# Minibinder mutations against VanB

The target is the bacterial vanillate O-demethylase oxidoreductase VanB.

Target sequence: MTSPTDRIEKKVHLRAPRERVWRAISRSAEFGTWFGMQVDGEFAPHTTLGARIVPTQVDPEVAEKQKAFDGAPFELYIEQMEPMRLFSFRWHPYTVEKQDYGTAPTTLVVFELEDADGGTLLTVSESGFDEIPLERRAKAFADNEGGWAIQTQLIARYLAHAGG

Starting minibinder: SAKEKLFDLLKSKKFSPEKQAEIAGFLFLNALDELADKNPENILKVMEALVLYKNGEIDADELVRRAKKYLKPEDQEIFEEFMKHARLKKQ

The two are predicted to dock like this:
């Protein structure tokens, strides 16, 4: 049985067709533009990609806050990519030294798309926080709970300005 | 300060009572990052209560009671101030 803080879920209605939303989340260059990262390569199922924080290009106020973390490295462990329906990856939602990447617990991030009146319902979830060491867990959950609330606003802004 | 930023955010936003409670609770915990270092178990218990409140599984009175149980007196004052602004009467 998982605790109440094992999982985060956010839903956002996007005024864009599902195919356009799919490109925004599944293409690493587009994903990084709104999310605020640079990814070493394209997303592909069951691959590991290096990445680093780069301030978002779609909200100057959020970008300013992200500058403190500019260049911070991390990895993405891509899992599933089901076109226009589901994209998932694992990562560390807390600071981990590179030599510990292989043993430190990860959480699973899942993006799911559904058609919704006049656009797309995007559901993003992150689960597995119960496996994070207790001394790191509270901060990881709080940071990511707030982070996903911001990120759902960023993708909406990205799609509005990118014609879509 | 973190306290000032959170109060300014709550004062500048017009949200439903349910949304205000959700936002206030998580903004409170984000602003008190330094508290998580000292007693992560107690802070985690408060976060659990906030999630249960967000999900409708406990009411605002129970949320406040749990927060007071796990927070130090000085942190309770900050939490209570956020909850006052959030106007947690329903859900």
């Amino acid at each position: 049985m998982t605790s109440p803080t094992d999982r985060i879920e956010k839903k956002v209605h996007l005024r864009a067709p599902r195919e356009r939303v799919w490109r925004a989340i599944s293409r690493s260059a587009e994903f990084g533009t709104w999310f605020g990262m640079q990814v070493d390569g394209e997303f592909a199922p069951h691959t590991t990609l290096g990445a680093r924080i780069v301030p978002t290009q779609v909200d100057p106020e959020v970008a300013e806050k992200q500058k403190a973390f500019d260049g911070a490295p991390f990895e993405l462990y891509i899992e599933q990519m089901e076109p226009m329906r589901l994209f998932s990856f694992r990562w560390h939602p807390y600071t981990v030294e590179k030599q510990d990447y292989g043993t430190a617990p990860t959480t699973l991030v899942v993006f799911e798309l559904e058609d919704a009146d006049g656009g797309t319902l995007l559901t993003v979830s992150e689960s597995g926080f119960d496996e994070i060491p207790l001394e790191r867990r509270a901060k990881a959950f709080a940071d990511n709970e707030g982070g996903w609330a911001i990120q759902t606003q960023l993708i909406a802004r990205y799609l509005a300005h990118a014609g879509g | 300060s973190a306290k000032e930023k959170l109060f300014d955010l709550l004062k500048s936003k017009k949200f439903s009572p349910e949304k205000q409670a959700e936002i206030a609770g998580f903004l409170f915990l984000n602003a008190l990052d330094e508290l998580a270092d000292k007693n992560p178990e107690n802070i985690l218990k408060v976060m659990e209560a906030l999630v249960l409140y967000k999900n409708g599984e406990i009411d605002a009175d129970e949320l406040v009671r749990r927060a007071k149980k796990y927070l130090k007196p000085e942190d309770q004052e900050i939490f209570e101030e956020f909850m006052k602004h959030a106007r947690l009467k329903k859900q």

All structures and binding outcomes described here are computational predictions, not experimental measurements.

## Round 1: F26->N and I43->Y

In the starting binder, F26 on helix 2 rests against the target's E145, and I43 on helix 3 only grazes the target's A138. The double mutant ranks better and becomes the current lead.

N26 has no stable partner, while Y43 lies against target residues A138, F141 and A142. The pose shifts, and binder residues P40, M47 and E48 lose touch with the target's E135, A138 and T5, respectively. The gain may reflect a different fit on this nonpolar patch or the removal of phenylalanine from beside a charged residue, but neither mutation can be credited alone.

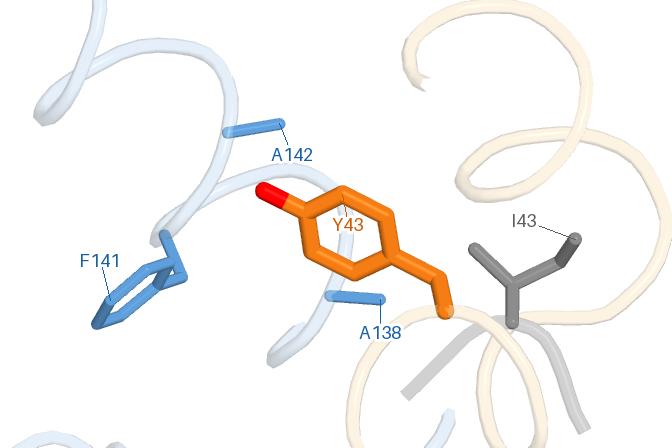
I43->Y, with the old side chain in gray, the new one in orange and target residues A138, F141 and A142 in blue. Each close-up shows one of several predicted models, with close polar atoms joined by dashes; the text follows the consensus of the predictions, so the two can differ.

## Round 2: L44->R and E48->D

On binder helix 3, L44 sits against the target's R137 and A138, and E48 against the target's P4. This variant ranks far worse than the current lead and is dropped.

No reliable pose emerges, so new contacts cannot be read. Arginine next to the target's R137 could be repelled, though the shorter acid at position 48 might also contribute.

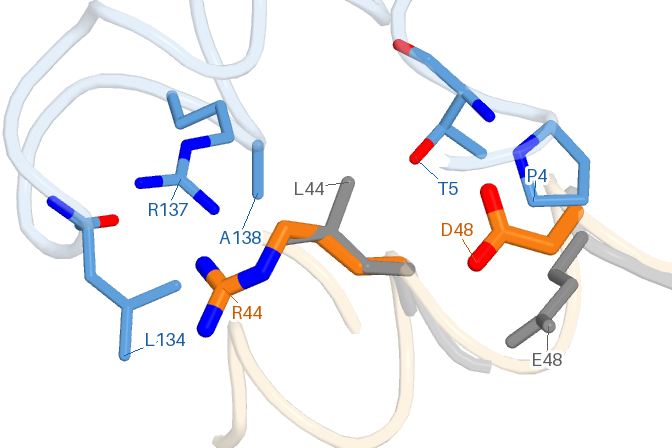
L44->R and E48->D, superimposed on the earlier design's pose, with target residues P4, T5, L134, R137 and A138.

## Round 3: L29->K

L29, on binder helix 2, makes no consistent contact with the target. With lysine there the design ranks better, and the mutation is kept.

K29 has no consistent partner in this structure either, so the contacts do not explain the gain.

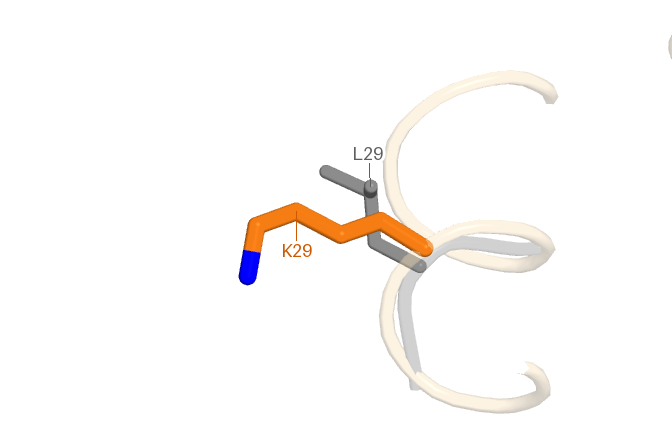
L29->K, with no target residue near enough to be drawn.

## Round 4: Y43->R

The binder's Y43 covers A138, F141 and A142 on the target helix. Arginine in its place ranks far worse, so tyrosine stays.

R43 reaches only A138. Elsewhere, binder residues P40, M47 and V51 pick up the target's E135, A142 and F141, respectively, while binder A36 loses A138. A charged group is probably a poor match for this nonpolar patch.

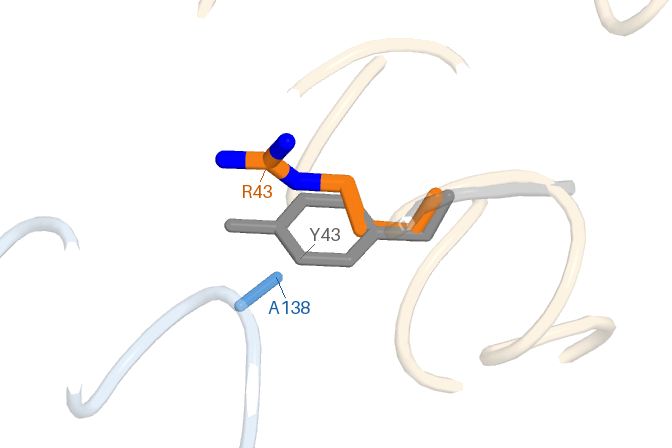
Y43->R beside target residue A138, with the old binder superimposed on the new pose.

## Round 5: Y43->A

The same tyrosine, lying over the target's A138, F141 and A142, now becomes alanine. The variant ranks better and takes over as the current lead.

A43 just brushes A138. Binder A36 and P40 now meet the target's K139 and E135, respectively, and binder D33 comes near the like-charged target residue D143. The ring is evidently dispensable, and a small, uncharged side chain may let its neighbors settle against the target.

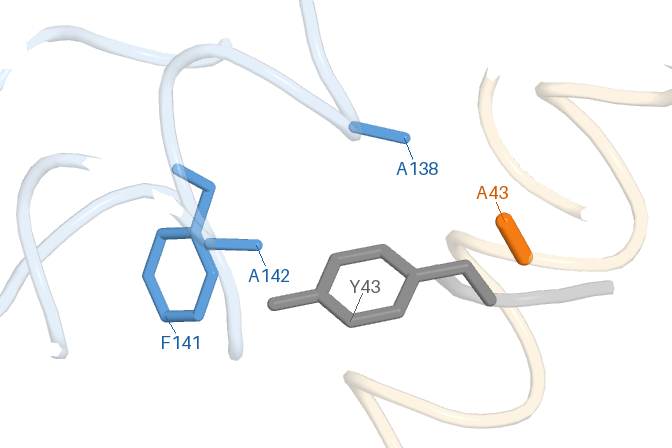
Y43->A with target residues A138, F141 and A142.

## Round 6: L44->H

Histidine replaces the binder's L44, which leans on R137 and A138 of the target helix. The result ranks far worse, and leucine is retained.

H44 touches the target's loop residue L134 instead. Binder K29 and D33 gain salt bridges to the target's D143 and K139, and binder V51 reaches target T5, but binder A36 and E48 lose the target's K139 and P4. A flat, polar ring likely cannot reproduce leucine's fit, and the new salt bridges do not appear to compensate.

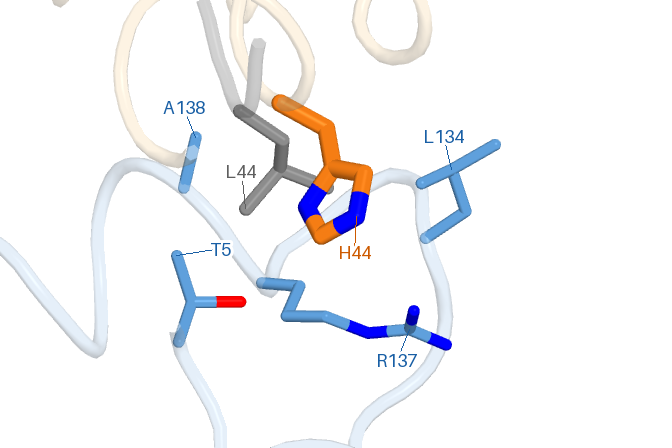
L44->H with target residues T5, L134, R137 and A138.

## Round 7: M47->L and D61->E

In the current lead, M47 on helix 3 contacts the target's A138 and A142, while D61 on helix 4 has no regular target partner. Together the mutations rank better, and both are carried forward.

L47 keeps both alanines and adds the target's F141, while E61 stays out of contact. Binder K29 now rests on target A142 and forms a salt bridge with D143, although it also nears the target's positive K139, which binder A36 no longer touches. A snugger fit of leucine on the nonpolar patch is the likely reason, but the mutations are not tested separately.

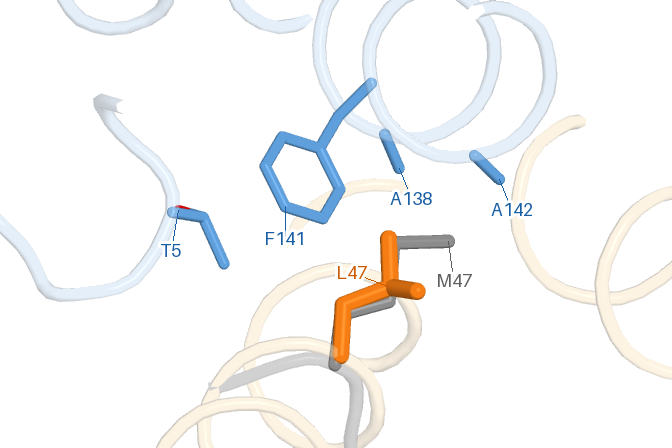
M47->L with target residues T5, A138, F141 and A142.

## Round 8: E48->W

The binder's E48 lies against P4 and T5, in the loop near the target's N-terminus. Tryptophan here ranks about the same, leaving the current lead in place.

W48 keeps these contacts, extends to the target's S3 and forms a hydrogen bond with T5. Extra contact with this possibly flexible loop seems to be worth little.

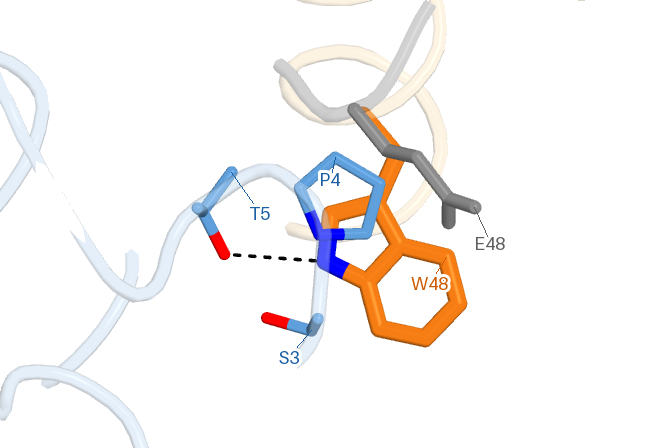
E48->W with target residues S3, P4 and T5.

## Round 9: L47->D

Aspartate replaces the binder's L47, which sits on the target's A138, F141 and A142. The design ranks far worse and is set aside.

The binder cannot be placed on the target with confidence. The probable cause is the loss of hydrophobic packing, together with the cost of stripping water from a carboxylate against a nonpolar surface.

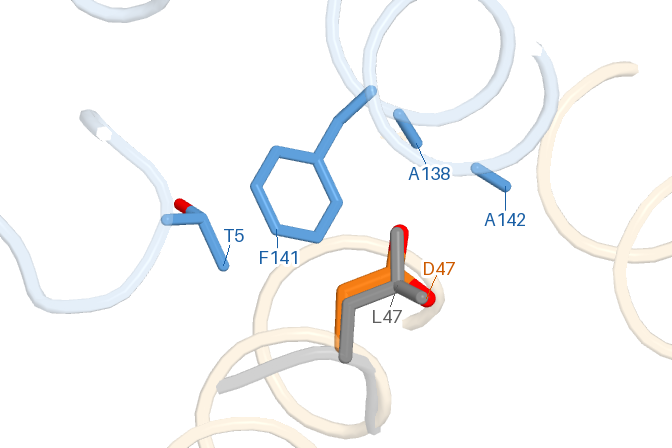
L47->D, superimposed on the earlier design's pose, with target residues T5, A138, F141 and A142.

## Round 10: E48->D

This mutation shortens the binder's E48, next to the target's P4 and T5, while keeping its charge. The ranking is essentially unchanged, and glutamate stays.

D48 still touches P4 and makes a hydrogen bond to T5. Since aspartate is tolerated alone, L44->R is the likelier cause of the drop in round 2, although the lead has changed since then.

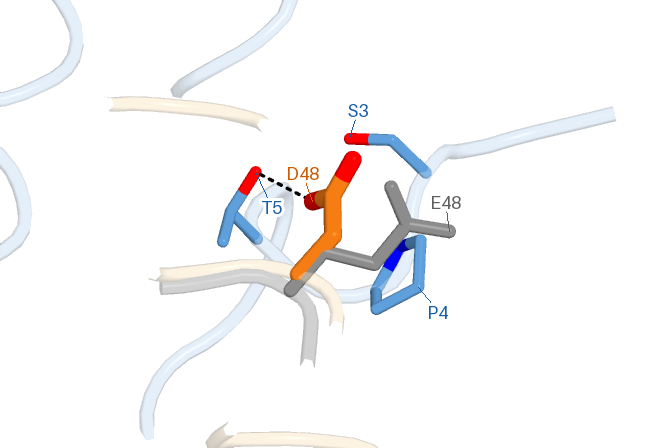
E48->D with target residues S3, P4 and T5.

## Round 11: L44->V

The binder's L44, in contact with the target's R137 and A138, becomes the smaller valine. The variant ranks about level with the current lead and is not adopted.

V44 holds the same partners, though binder E41 loses touch with target L134. A compact aliphatic side chain appears sufficient here.

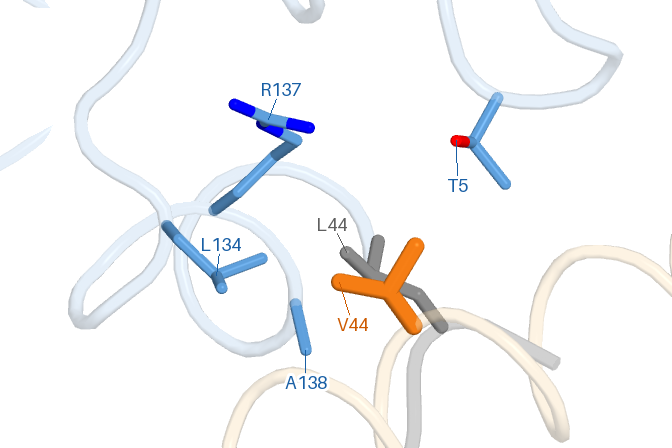
L44->V with target residues T5, L134, R137 and A138.

## Round 12: P40->W and L44->H

P40, early in binder helix 3, meets the target's loop residues L134 and E135, and binder L44 meets the adjoining R137 and A138. This pair ranks far worse, and neither mutation is kept.

The modelled pose is too uncertain to assign contacts. Histidine alone already causes a large drop in round 6 and could account for this one, so the effect of W40 remains unknown.

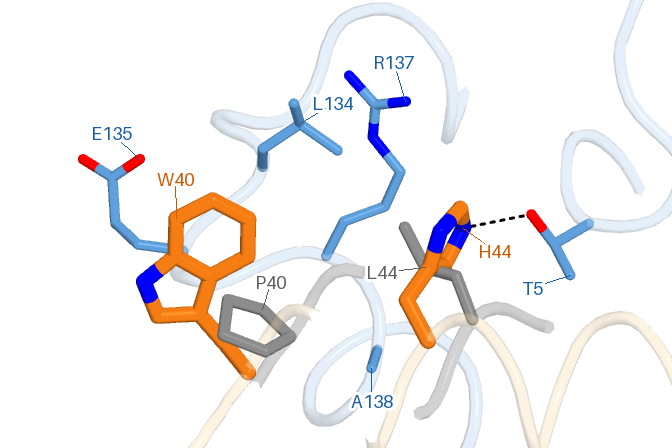
P40->W and L44->H with target residues T5, L134, E135, R137 and A138.

## Round 13: L44->W

Tryptophan takes the place of binder L44 against the target's R137 and A138. It ranks far worse, and the current lead stands.

W44 keeps those partners and also touches the target's T5, L134 and F141. Binder V51 gains T5, while binder P40 loses L134. The wider contact does not explain the drop by itself, but the bulky ring may crowd a site suited to leucine or valine.

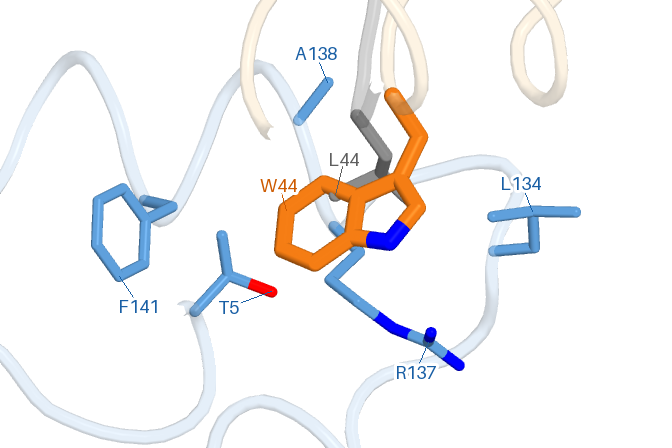
L44->W with target residues T5, L134, R137, A138 and F141.

## Round 14: L52->K and V64->I

L52 on binder helix 3 rests on the target's P4, and V64 on binder helix 4 has no lasting target contact. The double mutant ranks about the same and is not carried forward.

K52 only skims P4, and I64 remains out of contact. Unless the mutations offset each other, leucine's packing at position 52 probably contributes little.

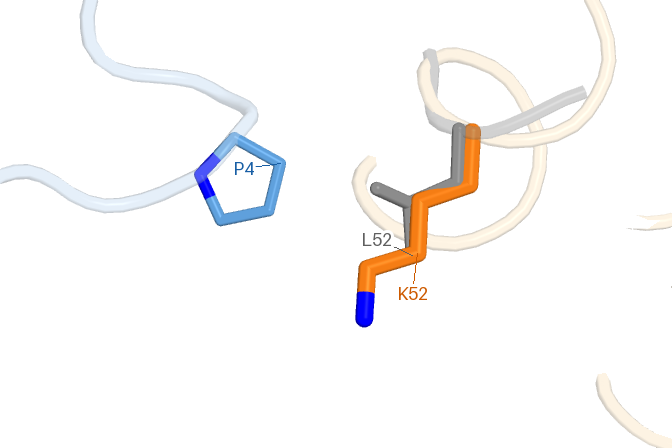
L52->K with target residue P4.

## Round 15: K29->N and L52->D

Binder K29 lies on the target's A142, near K139, and forms a salt bridge with D143, while binder L52 touches the target's P4. With both replaced, the design ranks worse, so the current lead is unchanged.

N29 has no stable partner, and D52 hardly reaches P4. Binder A36 regains target K139, and binder P40 loses target L134. Since loosening the P4 contact is tolerated in round 14, losing lysine's contacts is a plausible cause, but the new negative charge at position 52 may also matter.

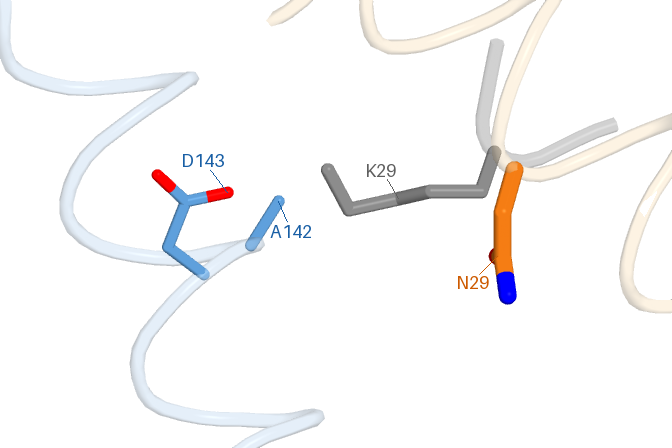
K29->N with target residues A142 and D143.

## Final design: F26->N, L29->K, I43->A, M47->L and D61->E

The lead from round 7 is the best design overall. It ranks far better than the start, and its interface is predicted with confidence.

Final sequence: SAKEKLFDLLKSKKFSPEKQAEIAGNLFKNALDELADKNPENALKVLEALVLYKNGEIDAEELVRRAKKYLKPEDQEIFEEFMKHARLKKQ

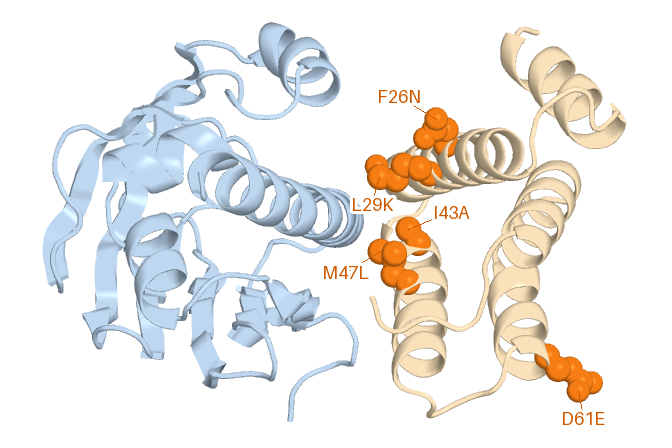
The final complex, with the target in pale blue, the binder in pale orange and side chains that differ from the start as orange spheres.

## What VanB wants from a binder

The predictions favor a binder whose helix 3 presents compact nonpolar side chains to the target's R137, A138, F141 and A142. That means leucine or valine at binder position 44, leucine at 47 and alanine in preference to tyrosine at 43. Binder P40 and V51 flank this core, meeting the target's L134 and E135 at one end and P4 and F141 at the other.

Around the core, the favored design pairs binder K29, D33 and K54 with the target's D143, K139 and E145, though of these only position 29 is varied. Binder positions 48 and 52, facing the target's N-terminal loop, appear more permissive.

The predictions disfavor histidine, tryptophan and probably arginine at 44, arginine at 43 and aspartate at 47. Shape and polarity at these central positions seem to matter more for predicted binding than added contacts do.